# Nanobody substitutions against a Mucilaginibacter FAS1 protein

The target is a FAS1 domain-containing protein from Mucilaginibacter, possibly represented here by just one domain.

Target sequence: MKKLLFMLFIVTASGGLCAQKSFAQAPVLLSGINDESDYYKFAALVRSAGIEADLKTAGTYTSLAPHNVLFRNMAPEKLDSLQNDKAKLAMVLKAHIIKGKFTKADIIKKLSLGKGKATLTNLLGQPLKLSLGADKALVVTDIKGNKANFLKFDITDPQGVIHGIDNVLMIGK

Its site includes helical residues V69, L70, R72 and N73, strand residues V139, K147 and N149, and loop residues such as H67, A75, D135, L151, D166 and N167.

Starting nanobody: QVQLVETGGGLVQPGGSLRLSCTASGFILSLIQVTWYRQAPGKQRELVAVIGNVGDKTNYTDSVRGRFTISRDNTKNMVYLQMNSLKPEDTAVYYCNVQGSPSWGQGTQVTVSS

Modelled complex:
Amino acid sequence: MKKLLFMLFIVTASGGLCAQKSFAQAPVLLSGINDESDYYKFAALVRSAGIEADLKTAGTYTSLAPHNVLFRNMAPEKLDSLQNDKAKLAMVLKAHIIKGKFTKADIIKKLSLGKGKATLTNLLGQPLKLSLGADKALVVTDIKGNKANFLKFDITDPQGVIHGIDNVLMIGK
Amino acid sequence: QVQLVETGGGLVQPGGSLRLSCTASGFILSLIQVTWYRQAPGKQRELVAVIGNVGDKTNYTDSVRGRFTISRDNTKNMVYLQMNSLKPEDTAVYYCNVQGSPSWGQGTQVTVSS
């Protein structure tokens, strides 16, 4: 009886726990990236951009996360523009996100079937072209022709997979 | 075709210093974002430092912050990586490149051993 009353008081005092369970069932986006990761800045931006519904609609997704140094080295006016324009930030982040889970092995398989070339589609509906560079390293090319090398593969995430890249991908136009 | 060339590597004792140089033929380095990378044997290439083409803003990976300095000399069309307080874990082949470019030079070996 005391143990049951204690459990009921914990549950009642944790009415926030039921709300926390409902809140904790809402995913912490990109929870596979912690604050010690070289890709933390990307995850923090995704979490603050208000794109949770788009990611939920995608179900599973692959994120191409730029290295922290690339965000720190942005021109101050460009960084301020992104931080003050949530719609623009959301579009830039979705340019880095692909519907579906594509591990390194999955990408290599697609490249093998495509004779060293493959195309994936980001959440903006834009092509991301995958290819092998001169040293057989994996490269992604965005719709503007900007290229990025893959730095790290297969960072585990509950909603898919994360890969680290050495450039920021651009939105089209 | 742009070719970046790395020089200045060598053997150095822990705590020592080296300055790496990055030069280009047929390209003006001040117009691009230049990045230093390194690759230790059996490891993936990692980003070390970046210098921007707008205001020459610099940034570094956490493991080298405070010890390494990237800089640019536009009169010589060169980018440098000054490496101080070197540690054995800094041992790697160092590459400079245009950020995101899949075309790599030969690199320059840095070896830090007692």

Numbering runs sequentially along each chain, without an antibody scheme. All structures and binding effects here are computed, and none is measured in a laboratory.

Initially, the binder's framework supplies Y37 against target L151 and D166, L47 against target H67 and V69, and salt bridges from R45 to target D135 and D62 to target R72. Its CDR2 loop lies around target N73, while CDR3 reaches target V139, K147, N149 and N167. Each design modifies the incumbent, the best binder so far, and is compared with it.

## Design 1: Q33R, K57R, P102T

What follows from Q33R in CDR1, K57R in CDR2 and P102T in CDR3?

Computed binding goes up, making this the incumbent. Q33 only grazes target N73, whereas R33 hydrogen-bonds to target N167 and the D166 backbone. R57 keeps its backbone bond to target N73 and rests on A75, but gives up lysine's bonds to the target's R72 and M74 backbone. T102, like proline, lies against target V139 and K147. Arginine's reach and hydrogen-bond donors at 33 plausibly help, though no substitution is tested alone.

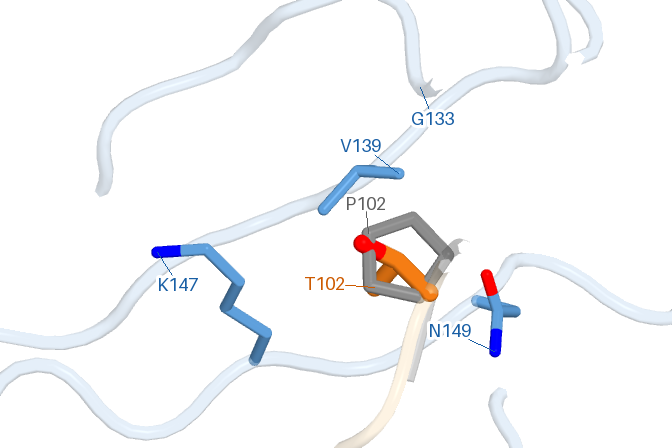
P102T near target V139, K147 and N149, with the old side chain gray, the new one orange and target residues blue. Each close-up shows one of several predicted models, with close polar atoms joined by dashes; a bond that most other predictions lack is treated as absent in the text.

## Design 2: G52M, R57Y, G100T

How does the binder respond to G52M and R57Y in CDR2, with G100T in CDR3?

It is predicted to bind more weakly, so design 1 stays. The glycines lightly touch the target, G52 at N73 and G100 at K147 and N167, but neither replacement finds a steady partner. Y57 leans on target N73, losing the backbone bond and the A75 contact. Binder R33 and S101 also lose bonds to the target, which may outweigh small gains elsewhere.

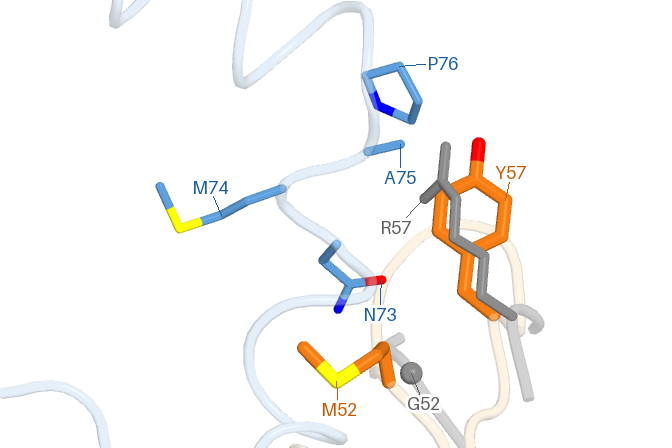
R57Y and G52M beside target N73, M74, A75 and P76.

## Design 3: G52Y, R57S, T58V

What happens when CDR2 takes G52Y, R57S and T58V together?

The design comes out behind in the prediction and is dropped. Y52 gains a bond to the target's V69 backbone and lies against R72 and N73. However, the short S57 only brushes target R72, V58 loses threonine's faint touch on target N73, and the pose shifts, pulling binder V50 off that residue. The tyrosine's contacts may come at the expense of the existing fit.

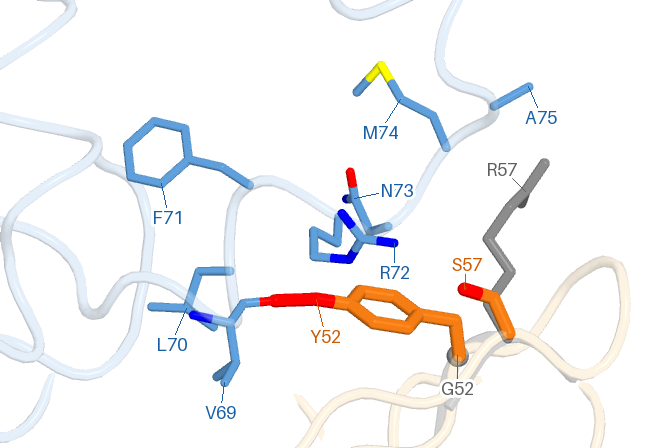
G52Y and R57S with target residues V69 through A75.

## Design 4: V50S, N59S, G100M

Where do two CDR2 serines, V50S and N59S, lead alongside G100M?

Computed binding falls sharply, and design 1 remains. The model cannot place this binder reliably, so its contacts are unknown. In the incumbent, V50 covers target V69 and N73, and N59 bonds to the target's R72 backbone. Serine may be too small for either job, and methionine may crowd position 100.

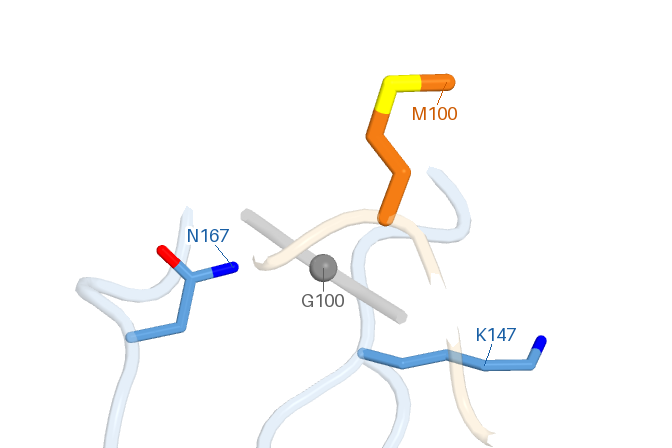
G100M near target K147 and N167, with the variant laid onto the earlier design's pose.

## Design 5: G52H, T58S, G100T

How do G52H and T58S fare with G100T?

They are far inferior by the computed score and are discarded. No dependable binding arrangement emerges. All three original residues touch the target only lightly, so lost contacts explain little. Glycine permits close approach and unusual backbone angles, which histidine or threonine might obstruct.

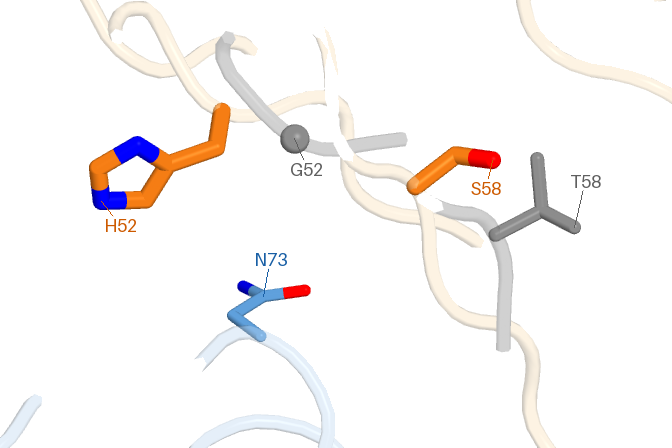
G52H and T58S near target N73.

## Design 6: G52Q, N59R, G100F

What is the effect of G52Q and N59R in CDR2 plus G100F in CDR3?

The set is predicted to be very harmful, leaving the incumbent in place. The docking is too uncertain to read. N59 normally sits against target R72, so an arginine there could bring like charges together, while both glycine positions must accommodate much more bulk.

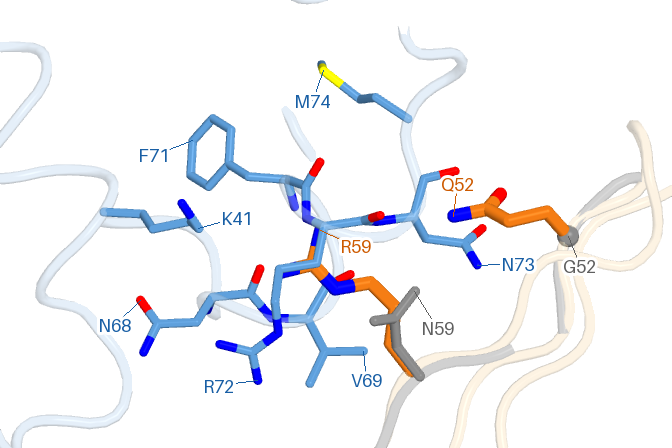
N59R and G52Q near target V69, R72 and N73, with the variant laid onto the earlier design's pose.

## Design 7: N59L, G100R

With G52 left alone, what do N59L and G100R do?

Computed binding goes down steeply, and neither is kept. The complex has no trustworthy geometry. Leucine resembles asparagine in size but cannot supply a side-chain hydrogen bond to target R72. Arginine at 100 would add positive charge near target K147. Either could contribute.

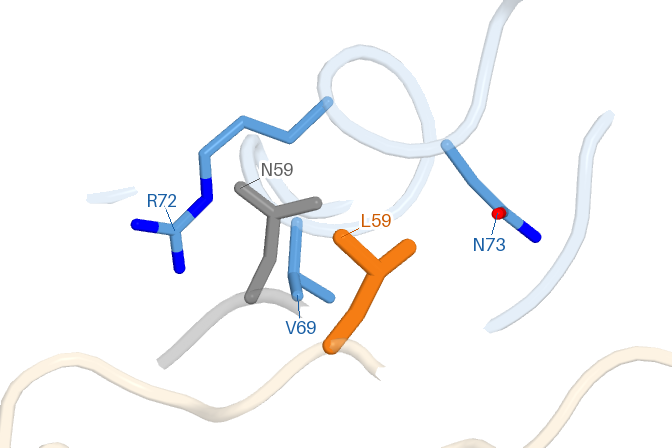
N59L beside target V69, R72 and N73.

## Design 8: R57Y, G100H

How do the aromatic rings of R57Y and G100H compare with the incumbent?

This design is predicted to bind more weakly and is set aside. Y57 trades arginine's contacts with target N73 and A75 for packing on R72 and bonds to the F71 and R72 backbone. H100 goes beyond glycine's light touch, meeting target N146 and bonding to N167. These respectable contacts do not explain the decline.

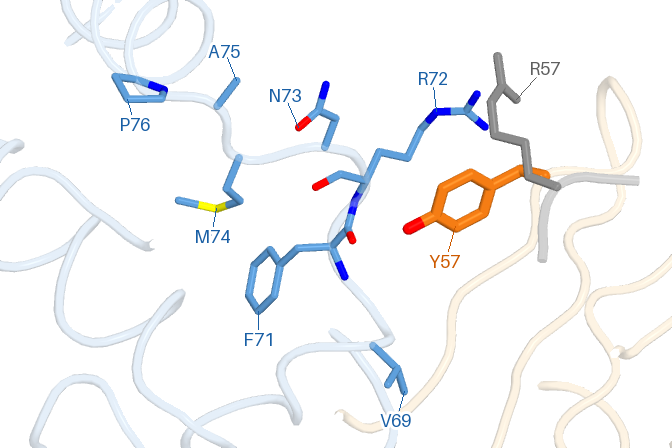
R57Y with target F71, R72, N73 and A75.

## Design 9: R33K, I51M, G52V

What comes of R33K in CDR1 with I51M and G52V in CDR2?

The prediction puts it far behind design 1, which stays. No reliable pose is found. Lysine keeps the charge but lacks arginine's broad guanidinium group, so it may not bridge target D166 and N167. I51 and G52 merely skim target N73, and their replacements might disturb the loop.

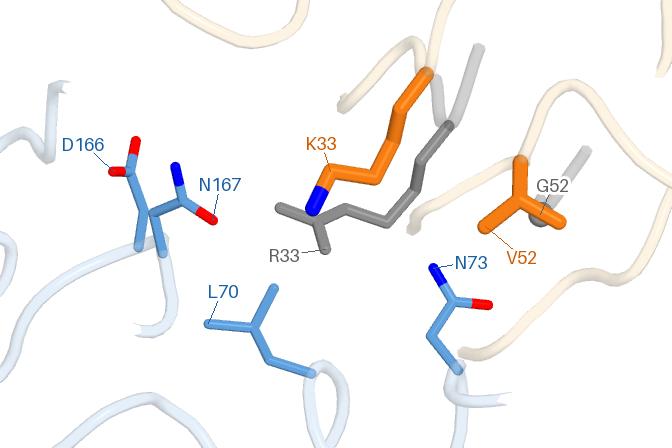
R33K and G52V with target L70, N73, D166 and N167.

## Design 10: I28T, S101N

How does the prediction treat I28T in CDR1 and S101N in CDR3?

It finds the pair helpful, and both enter the new incumbent. Position 28 has no steady target contact before or after. N101 retains serine's bond to target N149, which uses the binder's backbone. Binder L47 gains contact with target L151, but does so in designs 2 and 8 too, leaving the improvement unexplained.

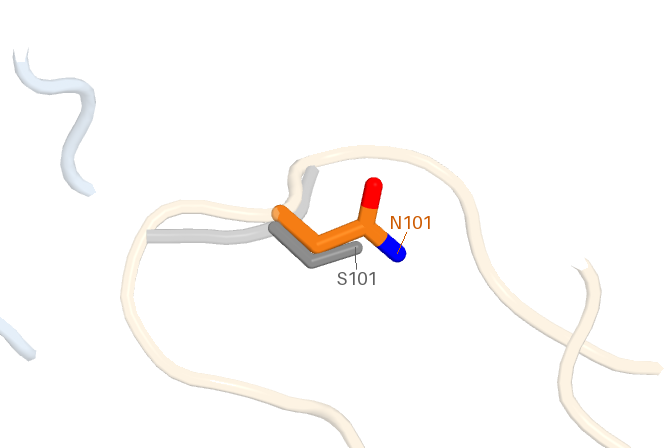
S101N, with no target residue close enough to be drawn.

## Design 11: I51P, T102S

What results from I51P in CDR2 and T102S in CDR3?

Predicted binding is much weaker, so design 10 holds. P51, like isoleucine, hardly touches target N73. S102 lacks threonine's methyl group and exchanges firm packing on target V139 and K147 for glancing contacts. Binder Q44 gains bonds to the target's K152 and F153 backbone, but R33 loses its bonds and R45 its salt bridge. Reduced packing or a proline-distorted strand could be responsible.

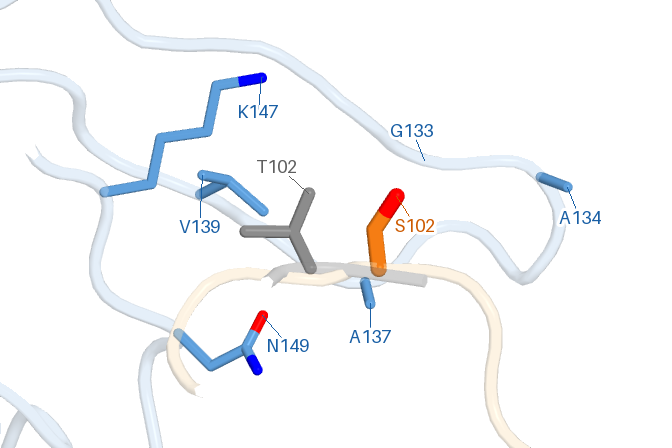
T102S among target A137, V139, K147 and N149.

## Design 12: R33K, G100D, T102P

How does R33K perform with G100D and a return to proline through T102P?

The combination is far inferior in the prediction and is not retained. Its placement is uncertain. Proline packs on target V139 and K147 in the starting binder, so suspicion falls more on the other substitutions. Lysine may not reproduce R33's contacts with target L70, D166 and N167, and aspartate removes glycine's flexibility.

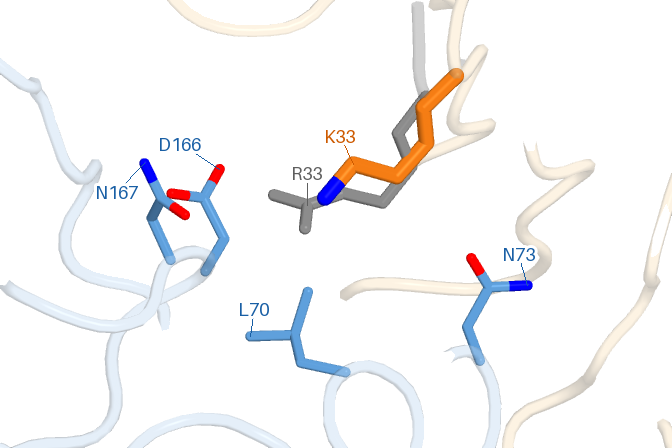
R33K near target L70, D166 and N167.

## Design 13: N53D, G55D

What do two CDR2 aspartates, N53D and G55D, bring?

Computed binding goes up, and this becomes the incumbent. Neither position steadily touches the target in either form, and binder L47 loses its contact with target L151. A change in loop shape or overall charge might help, but the contacts offer no explanation.

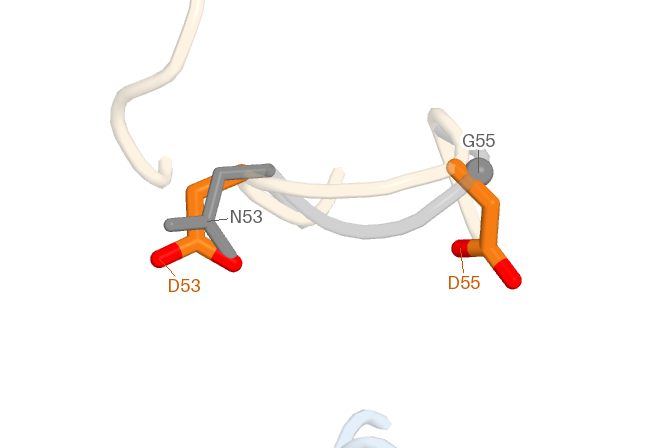
N53D and G55D, with no target residue near enough to be drawn.

## Design 14: V34T, G52S, Q99N

What happens with V34T, G52S and Q99N, one in each CDR?

The design is predicted to bind more tightly and takes over. N99 hydrogen-bonds to target N167, which the incumbent's Q99 scarcely reaches, so the shorter amide may be better positioned. S52 grazes target N73 as glycine does, and position 34 stays out of contact. Elsewhere, binder R57 gains a bond to the target's N73 backbone and Y60 one to target R72, while R33 lets go of target L70 and D166. The credit cannot be divided.

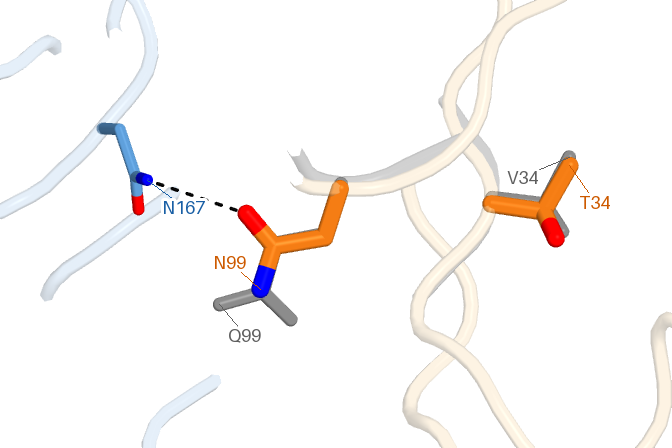
Q99N and V34T, shown with target N167.

## Design 15: L31S, I32V, V54G

How do the smaller residues of L31S and I32V in CDR1 and V54G in CDR2 fare?

They come out ahead in the prediction and are kept. None of these positions has a steady target contact, before or after. Binder R33 regains the target's D166 backbone, N59 meets target N73, and W104 meets target D135, although R57 loses its own backbone's bond to target N73. Trimming these side chains may let the loops settle differently.

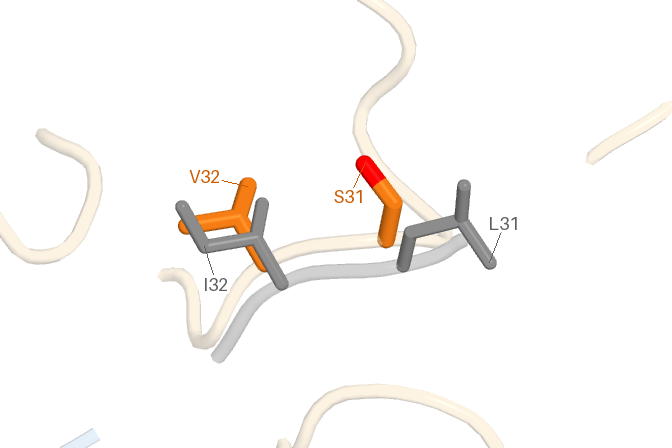
L31S and I32V, with no target residue close enough to be drawn.

## What the predictions favor

Design 15 is the best overall, combining the substitutions of designs 1, 10, 13, 14 and 15. It is predicted to bind far more tightly than the start, with a confidently modelled interface.

Final nanobody: QVQLVETGGGLVQPGGSLRLSCTASGFTLSSVRTTWYRQAPGKQRELVAVISDGDDRTNYTDSVRGRFTISRDNTKNMVYLQMNSLKPEDTAVYYCNVNGNTSWGQGTQVTVSS

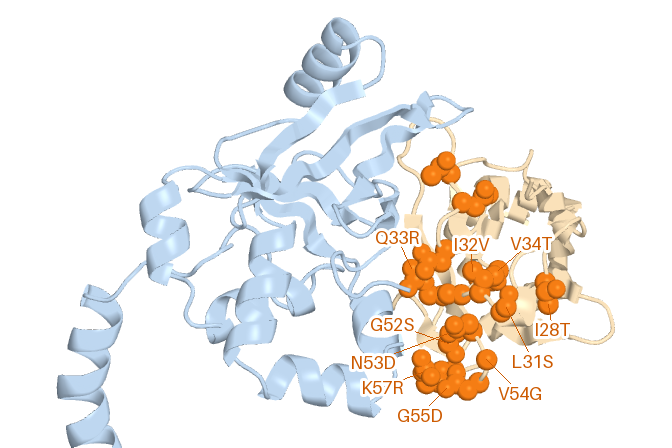
The final complex, with the target pale blue, the binder pale orange and side chains that differ from the start as orange spheres.

Since substitutions always come in groups, these preferences are inferences. Around target D166 and N167, the predictions favor hydrogen-bonding side chains: binder R33, Y37 and N99. Target H67, V69 and L151 take nonpolar cover from binder L47 and V50. Around target R72, N73 and A75, the favored arrangement is a long R57, an amide at 59 and an acidic D62 forming a salt bridge. Binder T102 against target V139, W104 against target D135 and N149, and Q44 at target K152 and F153 complete the interface.

The predictions favor keeping binder position 52 small, as glycine or serine, and position 100 as glycine, since every design replacing G100 falls behind. They discourage combinations that put lysine at 33, replace R57 or N59, alter I51, or shrink V50 or T102 to serine. Smaller or more polar residues at noncontacting CDR1 positions and aspartates at 53 and 55 are favored, though no direct contact accounts for them.